Q: The target is the medium/long-chain acyl-CoA thioesterase YigI from Alphaproteobacteria: MNMKGPVIAPLDLTPSTDPRIDELNKIGFNHLIDLSLVRWSEDDCLVRLQLSPQHLNPAGLVHGGVFSTMLDVVLAMTGSYSPPPLALMPGLTLNLNTQFISAATAEDKDVFATARKTGGGRSVFFASGEVVAADGRLLASATGTFKPGRQPSS

The starting design is a 90-residue minibinder: HENFGVDADELPEIREGFRKQMETMQALIRRFEAYVEEAEKNGEGSEEAREQARRNLEQMKENYPQVREELEELIEVFEEEVEEKEEESS

A model of the two together, with the target as the first chain:
């Protein structure tokens, strides 16, 4: 019997209706690993990872690097939101520090990450965030430093 | 090139962000430590699970000074960048 770990408040899983998000989810490294952006707004960013055998180590536990990837994505995005019609451009990671708290297995089915900006200026921002299971179990946490995403030149 | 585009007027907010980030990490460590202590007192989970939680807590505590050092180094780079820009403008 495993400890559940600390539990945080249930996440609001409501997806954005922003079609730019659907386009981002169709391509790139995130798509390759089944990581999808669920919501990105001025207030928050939420990503989902649908668990599959590719995420597990030989013991059947989700690799810590998977959590770090989720956190890198969600922290970099949370400080880089742009309203339509601007492109959604994730930030650039300068530093990411992850704390591993509890394990996850395929029985968890999905894991989620959310983040918030915790400070900085216009050129560099700080963020923090968490990876949680659907039941609210805290799996990992991170802090990081980022440059905000840049809009492409016309 | 290593320029991050940081201007002198941003440095106070960046230093405050550093402080808040370290406070956030300390708060997480304290919250997890309280959770581990409560689980031990109540016999929650298996002995193996409680041992793993203790190891995770110790790792978090060991990580804290390393994270602080990395952030201090990054802030020093930002400060040097600003100082260099001011010297070039004088």

How does it sit?

A: The structures and outcomes here all come from computation, with no experimental check. The binder lays two helices across the target's strands, around target N97, Q99, F126 and T143. At one end, binder D7, D9 and E10 engage target R122 and S123, while binder F4 rests on target L94 and hydrogen-bonds through its backbone to target K147. At the other, binder Y35, A39, A49, R50 and A53 surround M3 in the target's N-terminal loop.

Q: The first round changes Y to W at position 35 and N to H at 56. Binder Y35 lies against target M3, G5 and P6 and hydrogen-bonds to the G5 backbone; binder N56 bonds to the target's I101 backbone. Would these edits make the binder better?

A: Probably not; predicted binding looks unchanged, so neither is kept. W35 reproduces the tyrosine's contacts, plausibly because it also pairs an aromatic ring with a hydrogen-bond donor. H56 bonds to the backbone of target F100 instead.

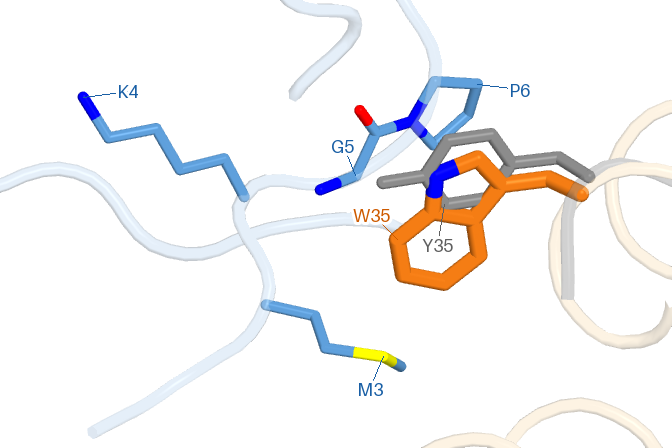
Y to W at position 35 beside target M3, G5 and P6, with the old side chain gray, the new one orange and target residues blue. In every panel, a dashed line is a polar contact in that particular model; the text counts only contacts that most of the models share.

Q: Binder G45, in the loop between the helices, only grazes target M1 and M3. Does G to A at position 45 disrupt association?

A: No, modelled association is unaffected. The new methyl group meets target M3, but apparently adds little to an already surrounded residue. The starting design remains the current lead.

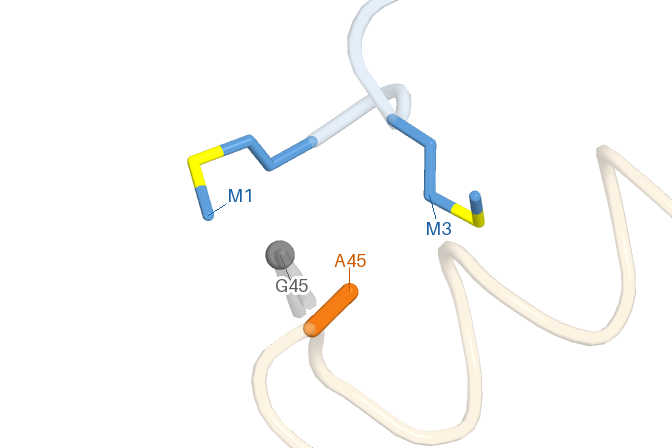
G to A at position 45, with target M1 and M3.

Q: Next come E to Q at position 44 and V to F at 67. Binder E44 brushes target M3 and K4, and V67 rests on target N97. Could the pair boost binding?

A: No, predicted binding stays level, and both are dropped. Q44 still only skims target M3, and F67 sits on target N97, where the larger ring seems to find no extra partner.

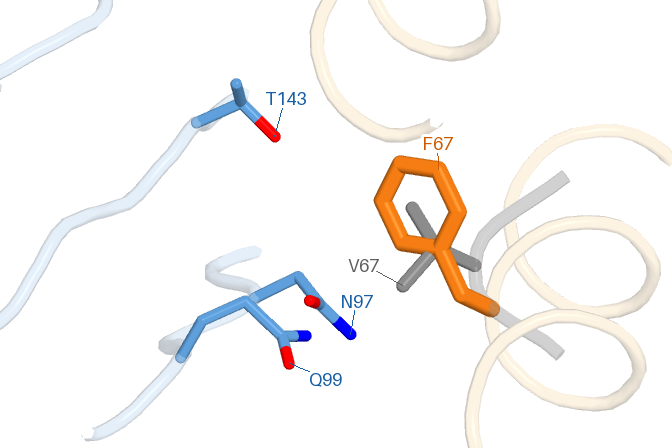
V to F at position 67, with target N97, Q99 and T143.

Q: Binder I14 contacts target G120 and F126. Does I to L at position 14 reduce affinity?

A: No, computed affinity stays as it is, and so does the current lead. Leucine keeps both contacts and reaches target V124, suggesting that this greasy patch accepts either shape.

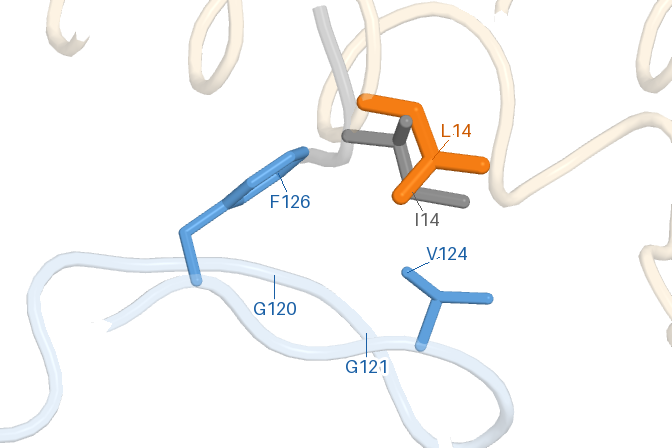
I to L at position 14, with target G120, V124 and F126.

Q: Binder K20 is in slight contact with target T118, as E44 is with target M3 and K4. Do K to G at position 20 and E to M at 44 compromise binding?

A: No, they are a predicted improvement, and both enter the current lead. G20 has no lasting contact, while M44 settles against target M3. Binder F18 and Q21 now reach target T145, and binder T24 meets target T143. Removing the lysine may let the first helix sit closer, or methionine may supply useful nonpolar contact; the edits cannot be credited separately.

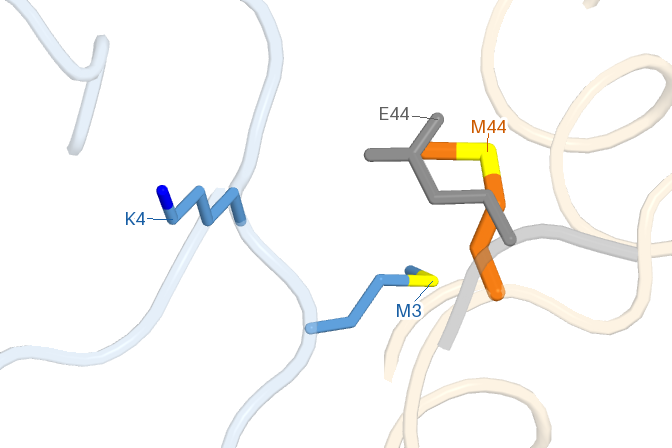
E to M at position 44, with target M3 and K4.

Q: Binder Q21 touches target T143 and hydrogen-bonds to target T145 and the G144 backbone; binder M44 leans on target M3. Say what Q to S at position 21 and M to Y at 44 do to the interaction.

A: They loosen it in the prediction and are discarded. S21 bonds to target T118 instead, and Y44 moves to target M1. Serine may be too short to cover this part of the sheet, but either edit could be responsible.

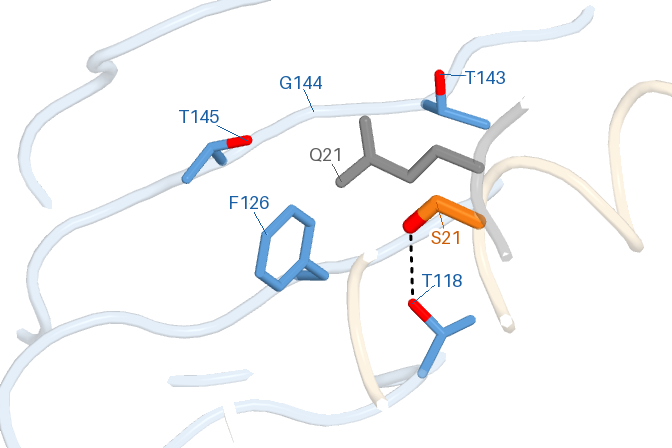
Q to S at position 21, with target T118, T143, G144 and T145.

Q: Binder Q52, on the second helix, has no consistent target contact. Would Q to E at position 52 make the binder better?

A: Probably not; the prediction looks the same, and the edit is left out. E52 finds no partner either. Binder M44 loses touch with target M3, so that contact may be dispensable.

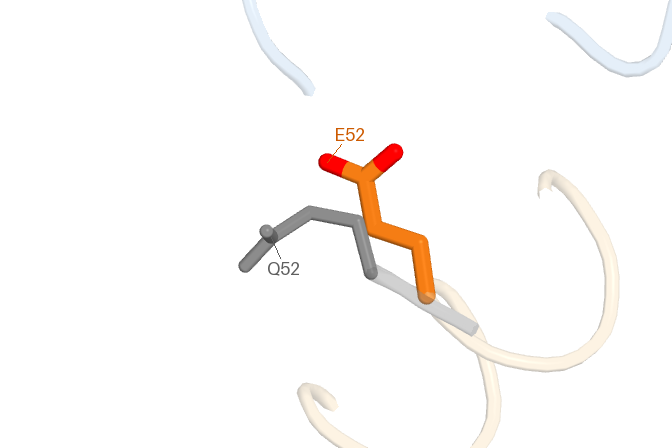
Q to E at position 52, with no target residue near enough to draw.

Q: Binder L28 nestles against target Q99, I101 and S141. Does L to Q at position 28 disrupt association?

A: No, predicted association is greatly promoted, and Q28 joins the current lead. It stays against target S141 and hydrogen-bonds to the backbone of target A142. The likely reason is that its amide satisfies a polar backbone group, which leucine cannot do.

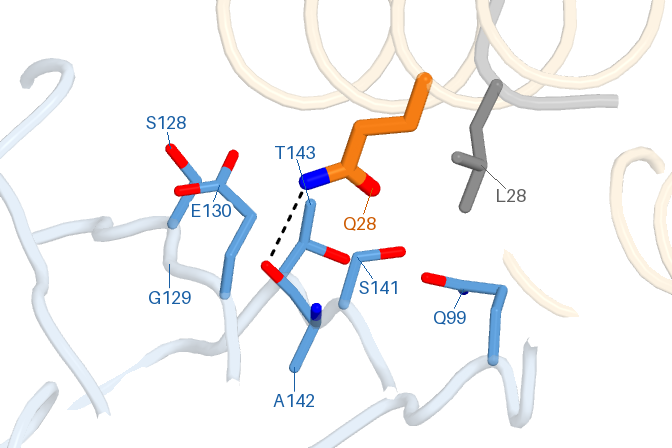
L to Q at position 28, with target Q99, S141 and A142.

Q: Binder Y35 still covers target M3, G5 and P6, bonding to the G5 backbone. Could Y to L at position 35 boost binding?

A: No, it sharply reduces predicted binding, so tyrosine stays. L35 touches only target P6, and binder A39 loses target M3. Since tryptophan was tolerated, this loop seems to need a broad ring with a donor.

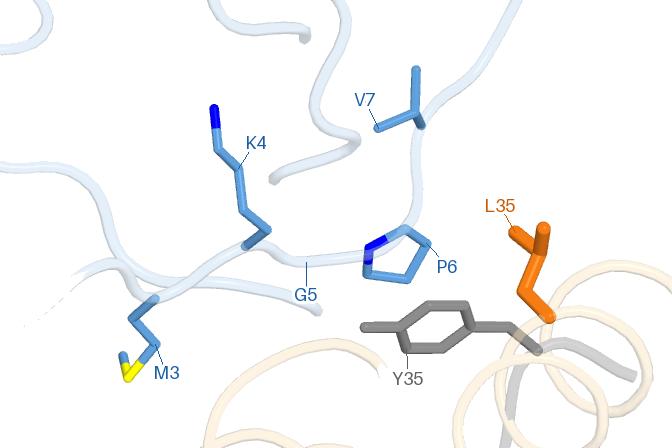
Y to L at position 35, with target M3, G5 and P6.

Q: Binder V6 skims target S123 and V124, and binder R50 lies on target M3. Do V to Y at position 6 and R to W at 50 reduce affinity?

A: Yes, expected affinity falls steeply, and both are rejected. The binder can no longer be placed reliably, so no contacts explain the result. Either bulky ring might crowd its end of the interface.

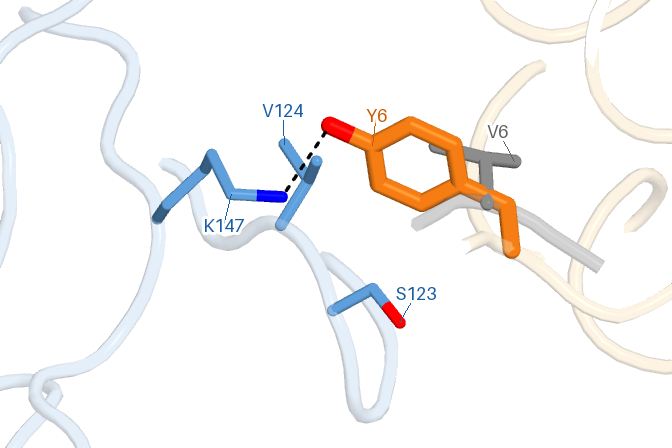
V to Y at position 6, with target S123, V124 and K147.

Q: Binder T24 lightly touches target T118, S128 and T143. Does T to H at position 24 compromise binding relative to the current lead?

A: Yes, severely in the prediction, so threonine stays. H24 presses on target S128 and T143, but binder Q28 loses its bond to target A142. The ring probably displaces the glutamine one helical turn away.

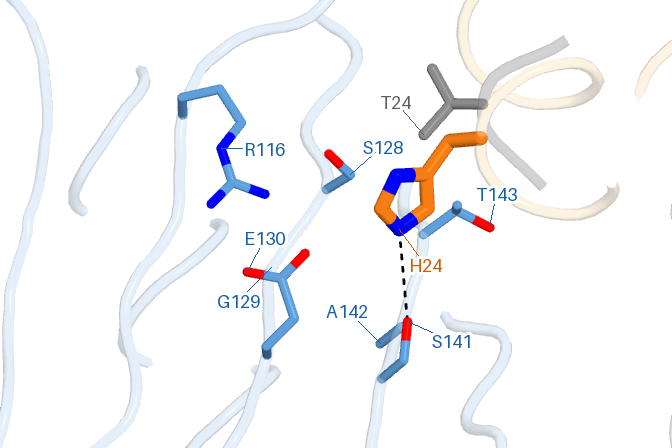
T to H at position 24, with target S128, A142 and T143.

Q: Binder E13 brushes target G120 and G121, and F18 now just grazes target F126. Say what E to S at position 13 and F to S at 18 do to the interaction.

A: Nothing notable; the modelled interaction holds, and neither is adopted. S13 bonds to the target's G120 backbone and S18 touches target F126. Neither original side chain looks essential, though the effects could offset each other.

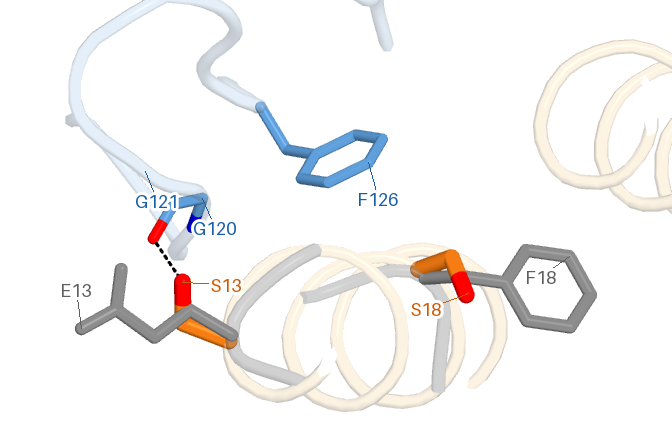
E to S at position 13 and F to S at 18, with target G120, G121 and F126.

Q: Binder Q28 contacts target S141 and bonds to the target's A142 backbone. Would Q to V at position 28 make the binder better?

A: Probably not; predicted binding looks far worse, and glutamine is retained. Valine scarcely reaches target I101 and S141, and its side chain cannot hydrogen-bond. Together with the leucine result, this points to a need for both length and a polar tip.

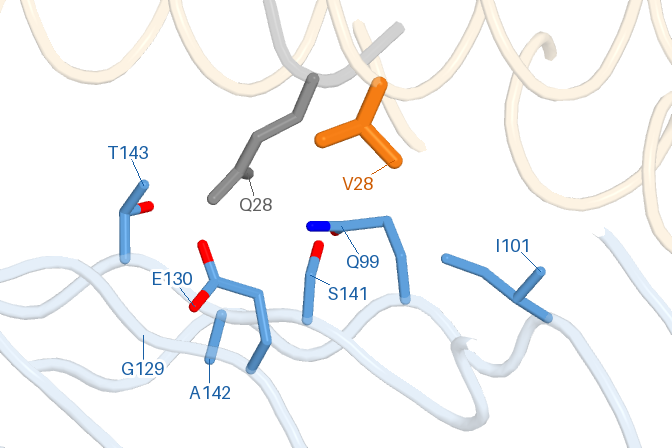
Q to V at position 28, with target I101, S141 and A142.

Q: Binder E70 is now only marginally in touch with target N95. Does E to R at position 70 disrupt association?

A: Yes, computed association is disrupted, so glutamate stays. R70 merely brushes target N97. The contacts don't explain the loss, though the reversed charge may matter.

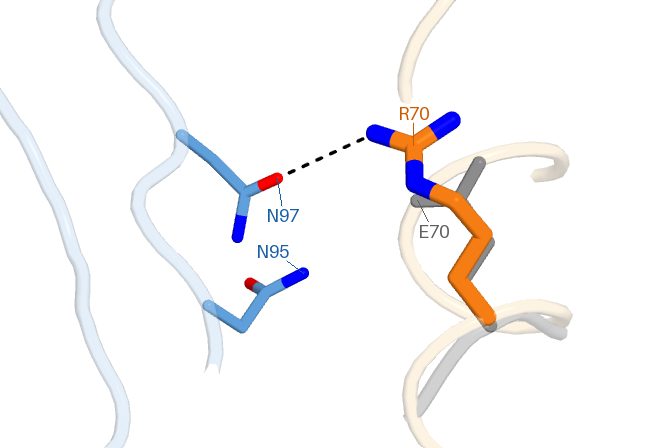
E to R at position 70, with target N95 and N97.

Q: Binder Q21 currently rests on target F126 and T143 and bonds to the target's G144 backbone. Could Q to N at position 21 boost binding?

A: Yes, it is predicted to, and N21 enters the current lead. It keeps only target F126, but binder F18 regains that same ring, A53 returns to target M3, and S46 forms a backbone-to-backbone bond with target M1. A slightly shorter amide may seat the whole binder better. Serine, shorter still, accompanied a loss, though alongside another edit.

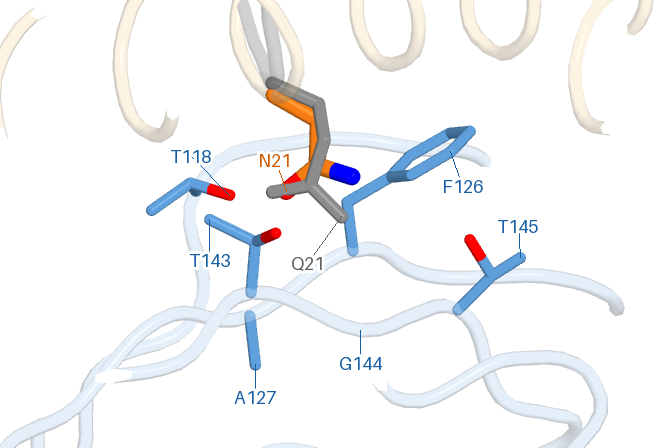
Q to N at position 21, with target F126, T143 and G144.

Q: Binder N63 by now has no persistent target contact. Does N to H at position 63 reduce affinity?

A: Yes, predicted affinity drops heavily, and the edit is discarded. H63 hardly meets target N97 and T98, yet binder Q28 loses its bond to target A142. Binder R31 also loses a salt bridge to target E130 and contact with target L138. The ring may shift how the helices lie on the sheet.

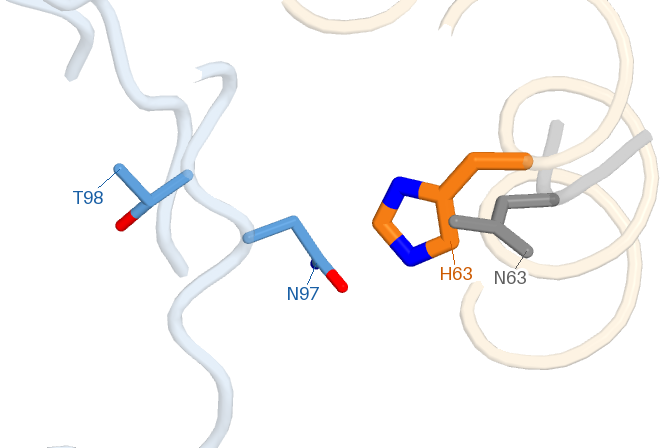
N to H at position 63, with target N97 and T98.

Q: Binder G5 just brushes target S123. Does G to Y at position 5 compromise binding?

A: Yes, badly, according to the prediction, so glycine stays. The backbone bond to target K147 passes from binder F4 to Y5. That suggests the binder's N-terminal loop rearranges, perhaps because its original shape needs glycine's flexibility.

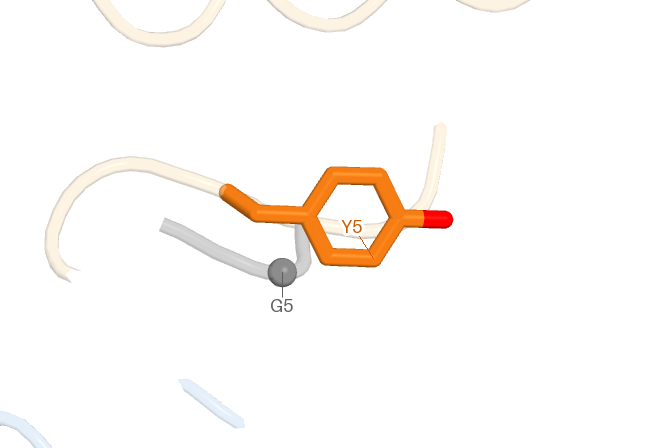
G to Y at position 5, with no target residue near enough to draw.

Q: Binder M25 lies on target T143. Say what M to I at position 25 does to the interaction.

A: It loosens the modelled interaction and is not kept. I25 adds contact with target N97, but the binder loses R31's salt bridge to target E130 and its contacts from S46 to target M1 and A53 to target M3. Rigid, branched isoleucine may fit less easily than flexible methionine.

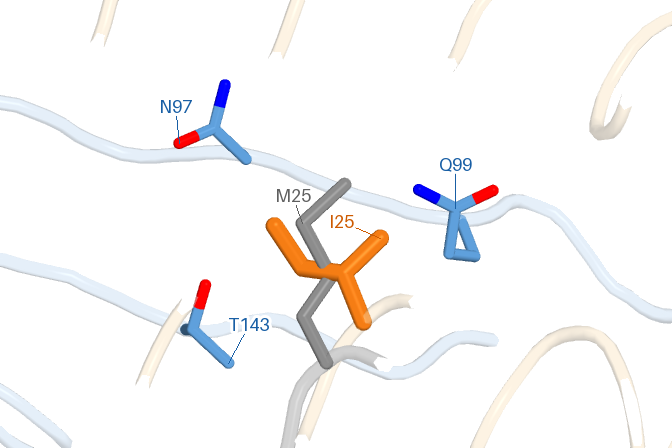
M to I at position 25, with target N97, Q99 and T143.

Q: Which design comes out best overall?

A: The one carrying K to G at position 20, Q to N at 21, L to Q at 28 and E to M at 44. It is predicted to bind far better than the start, with a confidently modelled interface.

Its sequence is: HENFGVDADELPEIREGFRGNMETMQAQIRRFEAYVEEAEKNGMGSEEAREQARRNLEQMKENYPQVREELEELIEVFEEEVEEKEEESS

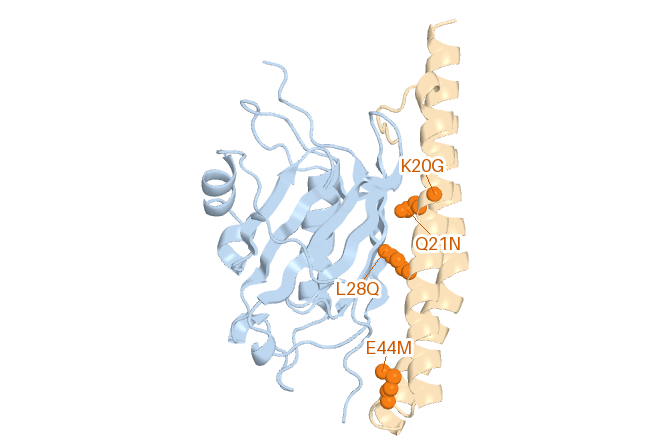
The whole final complex, with the target pale blue, the binder pale orange and side chains that differ from the start as orange spheres.

Q: What does this target want from a binder?

A: The predictions favor glutamine at binder position 28, reaching the target's A142 backbone, and an aromatic hydrogen-bond donor at 35, against target M3, G5 and P6. Along the first helix, they favor asparagine at 21, compact threonine at 24 and flexible methionine at 25. Glycine at 20 and methionine at 44 are supported only as a pair.

The modelled interface also uses binder D7 and D9 against target R122, binder R31 against target E130, and nonpolar binder residues 4, 14, 74 and 78 over target L94, V124 and F126, though of these only 14 was varied.

The predictions argue against aliphatic side chains at binder positions 28 and 35, arginine at 70, and rings at 5, 24 and 63, or at 6 and 50 together. Added contact counts for little when it displaces the polar bonds that appear to hold the binder in place.